A leucine on one strand lay at the heart of the target site, flanked by small residues and loops, with further nonpolar side chains nearby. The target was an RCK C-terminal domain-containing protein from Micromonospora, possibly a single domain of it, and the binder was a helical miniprotein of 63 residues. All structures and effects on binding described here came from computer prediction, not from experiment.

Target sequence: MHVEKRTLPGIGVCQRFRTASGQQAGLIAHPDGRRDLVIYHPKDPDTALYTLTLGRTEAQVLSGLLEAVVTVEHLVGLDRQVPGLSVVRIAVALGTPGDGRAWRDIDLGGQALSLLAVVRNGETITAPGDDFVIVAGDDVVVAGSEAGISAVAQAVG

Starting binder sequence: SAARKVAAELAEQFPDDPDFGDAVLEELKKLFSKIKSELSPEFAEFFADFLDEFRKLLEERRQ

Initially, the binder's first helix lay along target residues Leu75 to Leu78. Its second helix crossed the target's central leucine, Leu116, and reached Ala112, while its third covered target Gln81 to Leu85. Each trial edited the current lead, beginning with this starting design.

The first trial changed phenylalanine 43 to histidine and was predicted to be beneficial. Both rings, projecting from the third helix, rested on target Val82 and Pro83. The smaller, more polar histidine may have suited this loop better, although the unchanged contacts offered no explanation. This variant became the current lead.

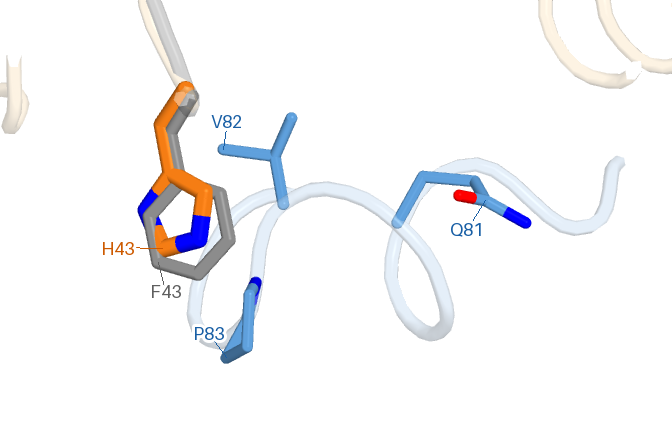
Phenylalanine 43 to histidine beside target Val82 and Pro83, with the old side chain gray, the new one orange and target residues blue. Here and below, any dashes link polar atoms that lie close in one sampled model; the text goes by what most predictions agree on, which may be fewer bonds.

Trial 2 combined phenylalanine 20 to alanine, glutamate 26 to valine and isoleucine 35 to valine, for a predicted gain. On the second helix, the smaller Ala20 and Val35 still reached target Thr126 and Leu85, respectively, while position 26 remained without a lasting contact. Binder Leu39 newly met target Val82, perhaps reflecting a closer fit. No edit could be credited alone, and all three were carried forward.

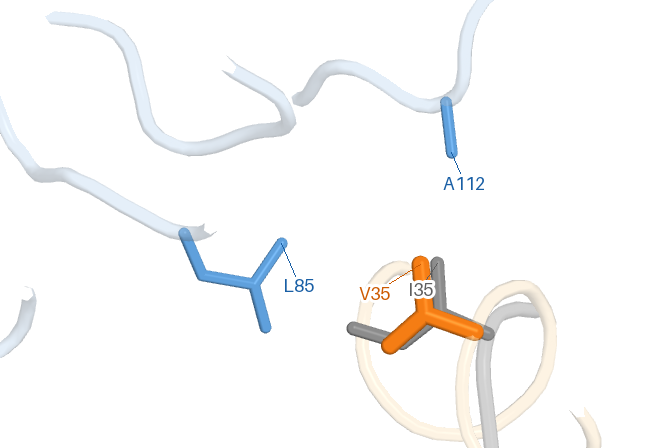
Isoleucine 35 to valine near target Leu85 and Ala112.

Proline 15 to threonine, alanine 20 to leucine and histidine 43 to phenylalanine, in trial 3, made the binder far less likely to bind, by the model. The original residues had touched target Thr124, Thr126 and the Val82 loop, but the variant could not be placed reliably, leaving the cause unresolved.

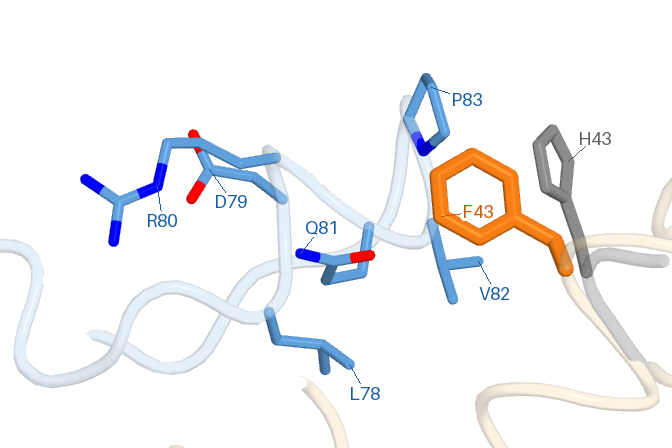
Histidine 43 to phenylalanine near target Val82 and Pro83, with the variant overlaid on the earlier design's pose.

In trial 4, leucine 10 to arginine, glutamine 13 to isoleucine and phenylalanine 46 to leucine brought a large predicted loss. Again no dependable binding position emerged. Leu10 had lain against target Val76, so a charge there was one plausible cause, but the other edits also disturbed contacting residues.

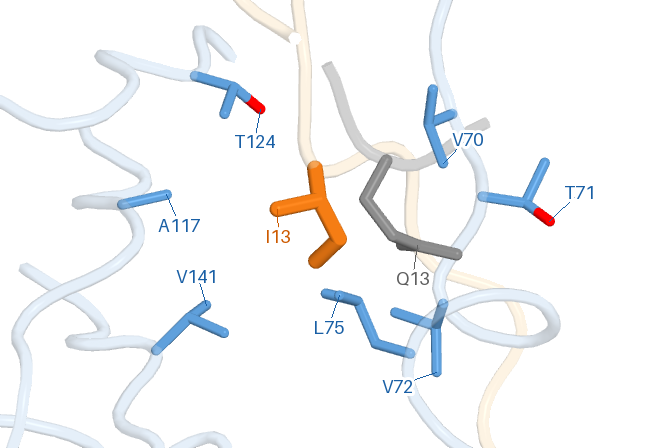
Glutamine 13 to isoleucine near target Leu75, Ala117 and Val141.

Lysine 34 to arginine, in trial 5, was predicted to be neutral. The lysine had only grazed target Ala112, whereas arginine rested on it and hydrogen-bonded to the backbone of target Gly110. A bond at the rim may do little more than replace one to water, and the current lead kept lysine.

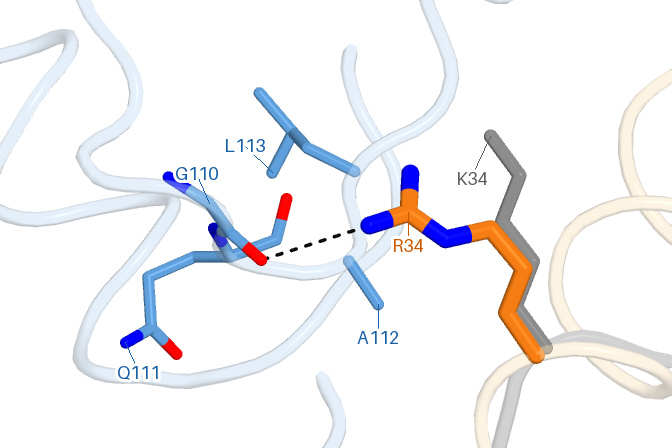
Lysine 34 to arginine beside target Gly110 and Ala112.

Trial 6, glutamate 27 to aspartate, was predicted to be deleterious. The hydrogen bond from this residue's backbone to target Ser114 survived, but binder Phe14 lost target Val141 and binder Val24 lost target Thr126. Holding the negative charge closer to the helix may have unsettled the neighboring packing.

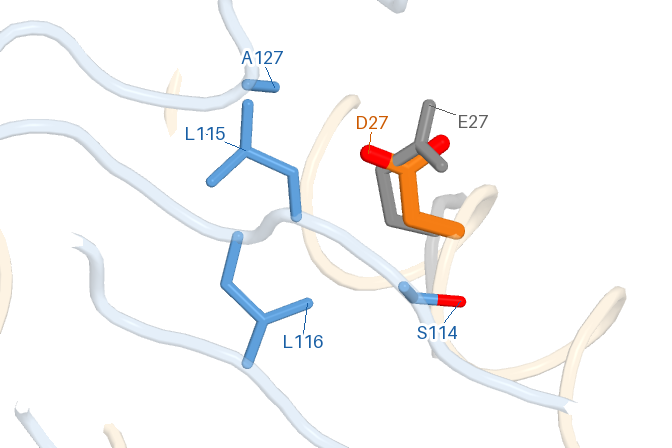
Glutamate 27 to aspartate near target Ser114 and Leu116.

Alanine 2 to methionine, in trial 7, left the binder about as likely to bind, by the model. The longer side chain turned a glancing contact with target Gln81 into a fuller one. Packing on a polar residue from the tip of the first helix apparently added little, and the edit was dropped.

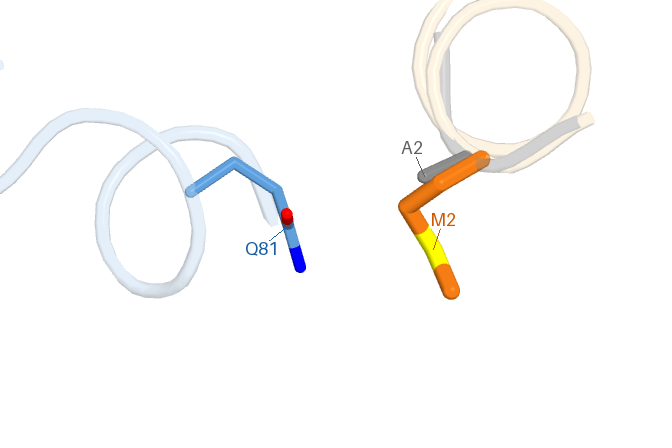
Alanine 2 to methionine beside target Gln81.

Trial 8 introduced glutamine 13 to methionine, valine 24 to aspartate and histidine 43 to threonine, and the predicted loss was large. Met13 added target Val141, and Asp24 bonded to the backbone of target Ala127. However, Thr43 no longer reached target Pro83, and binder Phe14 left target Leu116 and Ala117. Placing a carboxylate against nonpolar Leu116 was a likely cost, though not one tested alone.

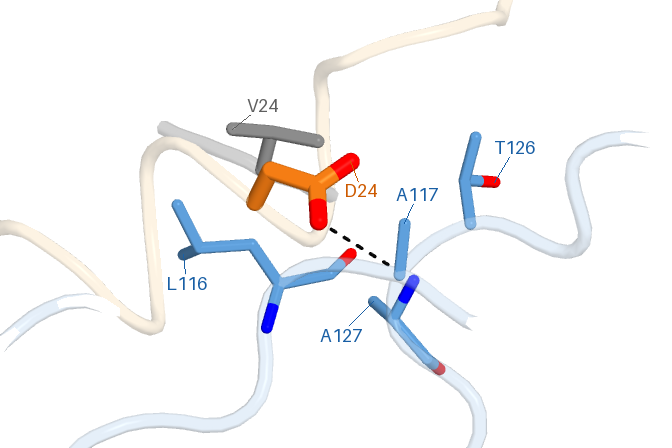
Valine 24 to aspartate among target Leu116, Thr126 and Ala127.

Trial 9 introduced leucine 10 to phenylalanine, glutamine 13 to leucine and glutamate 27 to arginine, and the predicted effect was beneficial. Position 10 exchanged target Val76 for Val87 and Leu116, while Leu13 offered target Leu75 a nonpolar partner. Arg27 kept the backbone bond to target Ser114, lay against Ala127 and hydrogen-bonded to the target backbone at Leu115, Ala127 and Pro128. Arginine's several donors are well suited to backbone carbonyls. Although binder Val6 and Glu9 lost contacts around target Gly77, this variant became the current lead.

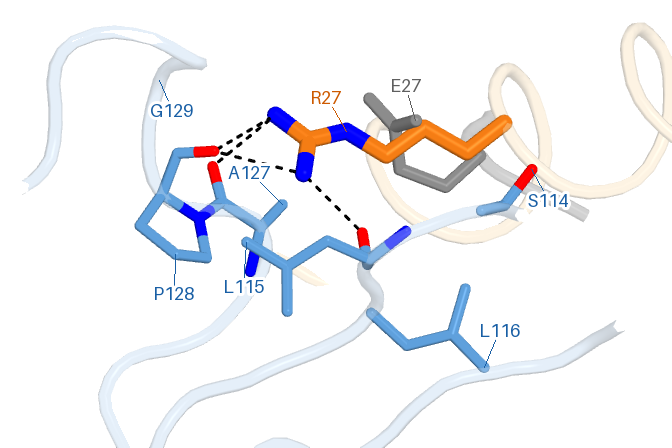
Glutamate 27 to arginine among target Leu115, Ala127 and Pro128.

Trial 10 returned arginine 27 to glutamate and produced a predicted loss. The bond to target Ser114 remained, but those to the target backbone disappeared, consistent with a carboxylate's inability to donate hydrogen bonds. This single edit showed that Arg27 mattered in its own right, and it was retained.

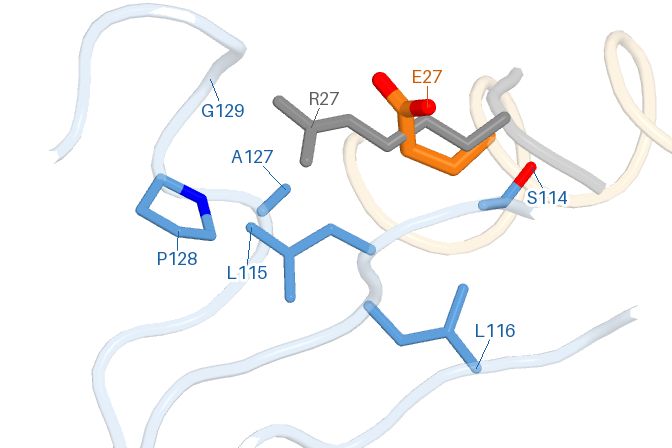
Arginine 27 to glutamate near target Ser114, Leu115 and Pro128.

Phenylalanine 14 to alanine, alanine 20 to proline and phenylalanine 47 to leucine, in trial 11, were predicted to be strongly deleterious. Ala14, in the loop after the first helix, gave up target Leu116 and Ala117. Leu47 traded target Leu78 for Val82, and binder Leu39 lost its contacts. Removing the rings probably thinned the nonpolar interface, while proline may have strained the second helix.

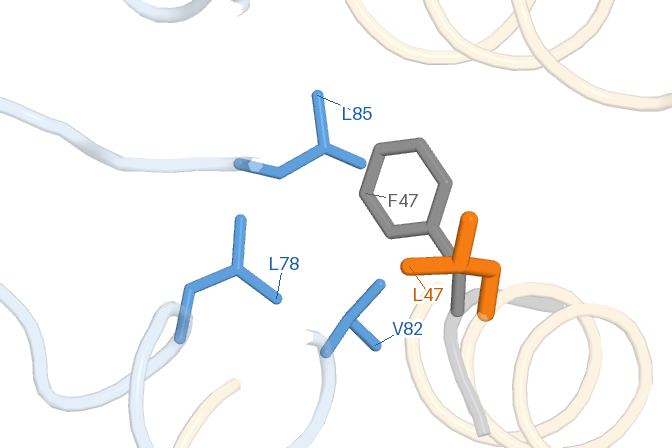
Phenylalanine 47 to leucine among target Leu78, Val82 and Leu85.

With proline 15 to aspartate, in trial 12, the binder was less likely to bind, by the model. Proline had sat against target Thr124, whereas aspartate merely brushed Thr124 and Thr126. The rigid ring probably supplied both packing and a well-defined loop.

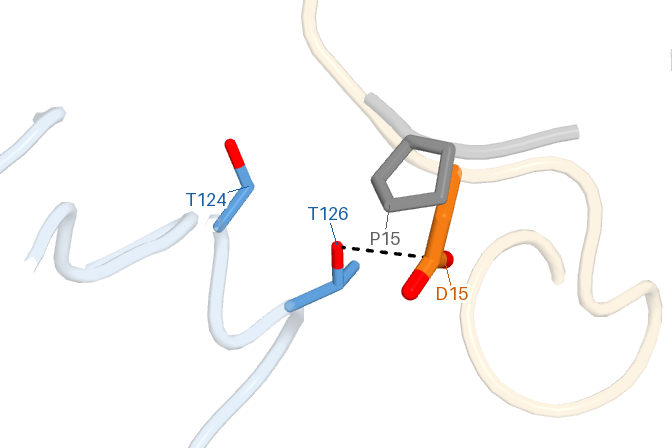
Proline 15 to aspartate near target Thr124 and Thr126.

Trial 13, lysine 34 to methionine, gave neither a predicted gain nor a loss. Both side chains lay on target Ala112, suggesting that the charge was dispensable there. Lysine stayed.

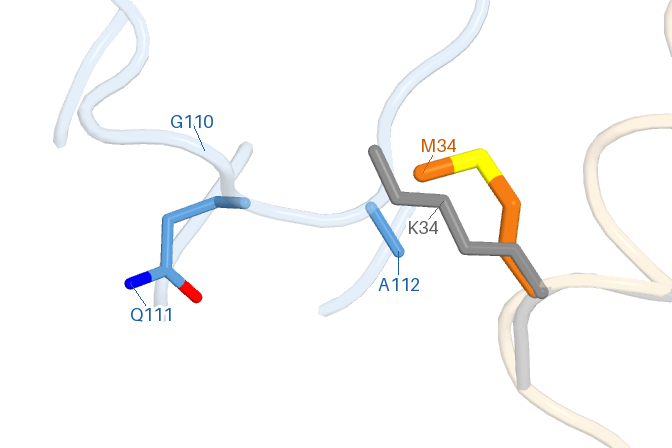
Lysine 34 to methionine beside target Ala112.

Arginine 27 to glutamate, leucine 28 to isoleucine and phenylalanine 46 to glutamine gave a predicted loss in trial 14. The arginine's bonds vanished, Ile28 scarcely reached target Leu116, and Gln46 kept target Gln81 but lost Val82. New polar contacts, including a salt bridge from binder Glu9 to target Arg80, did not compensate. Because Glu27 alone had been unfavorable, the other edits could not be judged separately.

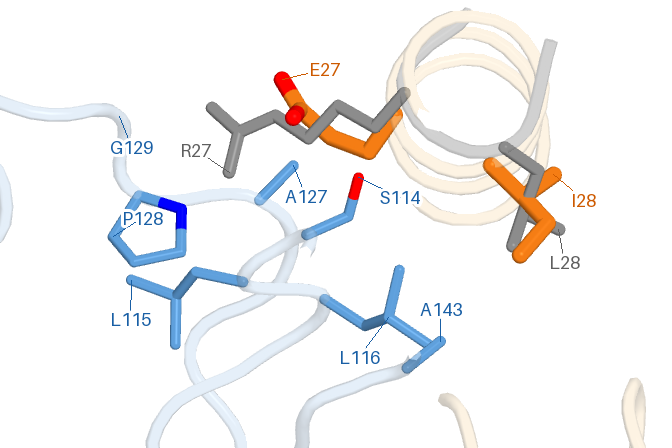
Arginine 27 to glutamate and leucine 28 to isoleucine near target Leu115, Leu116 and Ala143.

Trial 15 combined leucine 28 to tryptophan, leucine 31 to histidine and lysine 34 to glutamine, making the binder much less likely to bind, by the model. Trp28 reached beyond target Leu116 to Leu78, Val87 and Ala143. His31 bonded to target Ser114 but left Leu113, Ala143 and Gly144, and Gln34 only skimmed Ala112. Binder Val35 and Leu39 both lost target Leu85, suggesting that the added bulk had displaced the helix.

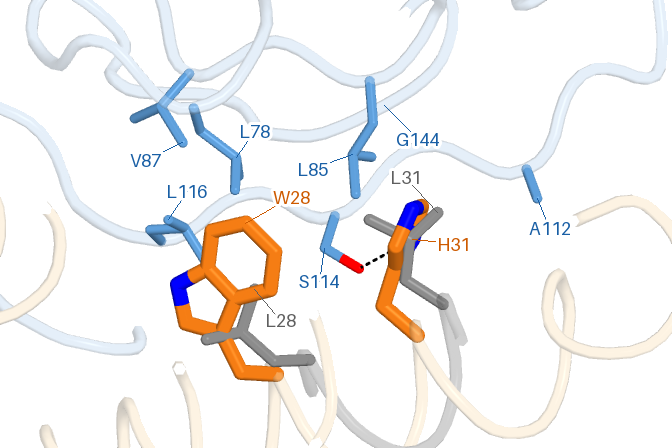
Leucine 28 to tryptophan and leucine 31 to histidine among target Leu85, Ser114 and Leu116.

Trial 16 repeated lysine 34 to arginine on the current lead, and the predicted effect was neutral. Arginine kept the contact with target Ala112 and again bonded to the Gly110 backbone. The position appeared tolerant, and the edit was not kept.

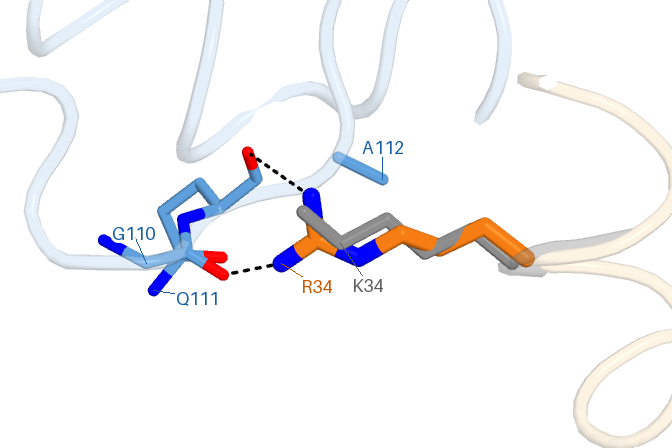
Lysine 34 to arginine near target Gly110, Gln111 and Ala112.

In trial 17, proline 15 to glycine, arginine 27 to glutamate and phenylalanine 46 to arginine were predicted to be deleterious. Gly15 let go of target Thr124, Glu27 lacked the arginine's bonds, and Arg46 held target Gln81 without Val82. Binder Phe10 also left target Leu116. The salt bridge to target Arg80 reappeared, again without offsetting the losses.

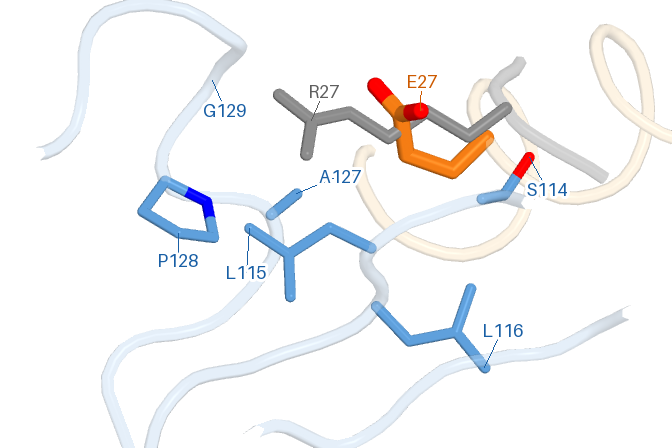
Arginine 27 to glutamate near target Leu115, Ala127 and Pro128.

Histidine 43 to phenylalanine, made alone in trial 18, caused a large predicted loss. The ring still touched target Val82 and Pro83, and only the contact between binder Lys34 and target Ala112 disappeared. The contacts did not explain so large an effect, but the preference for histidine agreed with the first trial.

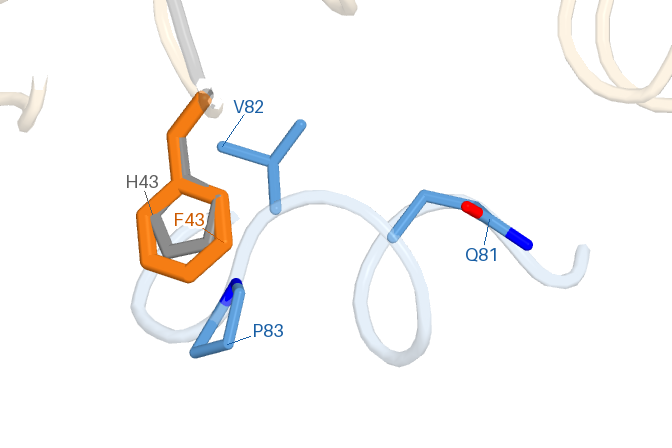
Histidine 43 to phenylalanine beside target Val82 and Pro83.

Trial 19 brought together phenylalanine 14 to methionine, arginine 27 to aspartate and leucine 31 to phenylalanine, and was predicted to be strongly deleterious. Met14 lost target Leu116 and Ala117, and Asp27 formed none of the arginine's hydrogen bonds. Phe31 added target Leu85 and Ser114, but any benefit from this wider contact was outweighed.

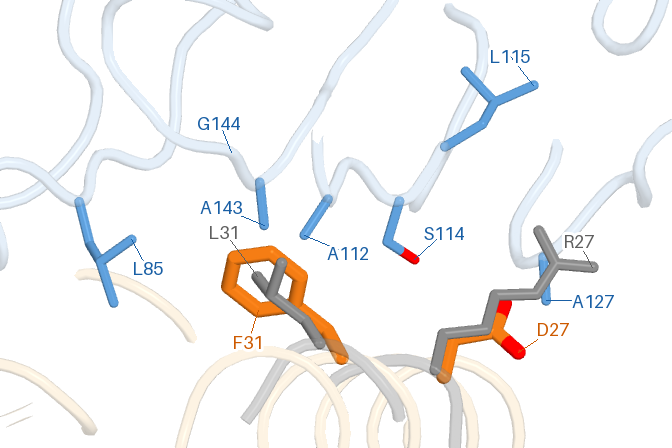
Leucine 31 to phenylalanine and arginine 27 to aspartate near target Leu85, Ser114 and Ala127.

The best design was therefore that of trial 9, which carried Phe10, Leu13, Ala20, Val26, Arg27, Val35 and His43. By the model, it was far more likely to bind than the starting design, and its interface was predicted with confidence.

Final binder sequence: SAARKVAAEFAELFPDDPDAGDAVLVRLKKLFSKVKSELSPEHAEFFADFLDEFRKLLEERRQ

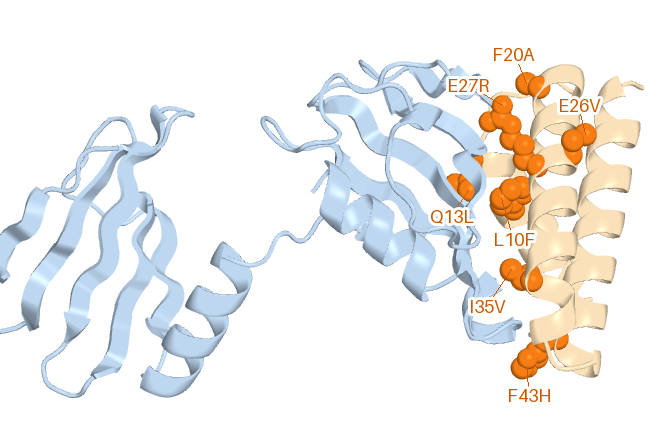
The final complex, with the target pale blue, the binder pale orange and side chains that differ from the start as orange spheres.

The predictions favored a mainly nonpolar binder face with a well-placed hydrogen bond donor. Binder Phe10, Phe14 and Leu28 surrounded target Leu116, Leu13 met Leu75, and Leu31 covered the small residues Ala112, Ala143 and Gly144. Binder Val35, Leu39, Phe46 and Phe47 together covered target Leu78, Val82 and Leu85. These choices were supported by contacts and combined edits only. Single edits gave firmer support to arginine at binder position 27, facing the target backbone, histidine at 43, against the Val82 loop, and proline at 15, on Thr124.

The predictions disfavored acidic residues at binder positions 15 and 27 and phenylalanine at 43. Less certainly, they disfavored charge or excess bulk against target Leu116 and removal of the rings at binder positions 14, 46 and 47. Extra rim contacts from positions 2 and 34 brought no predicted gain.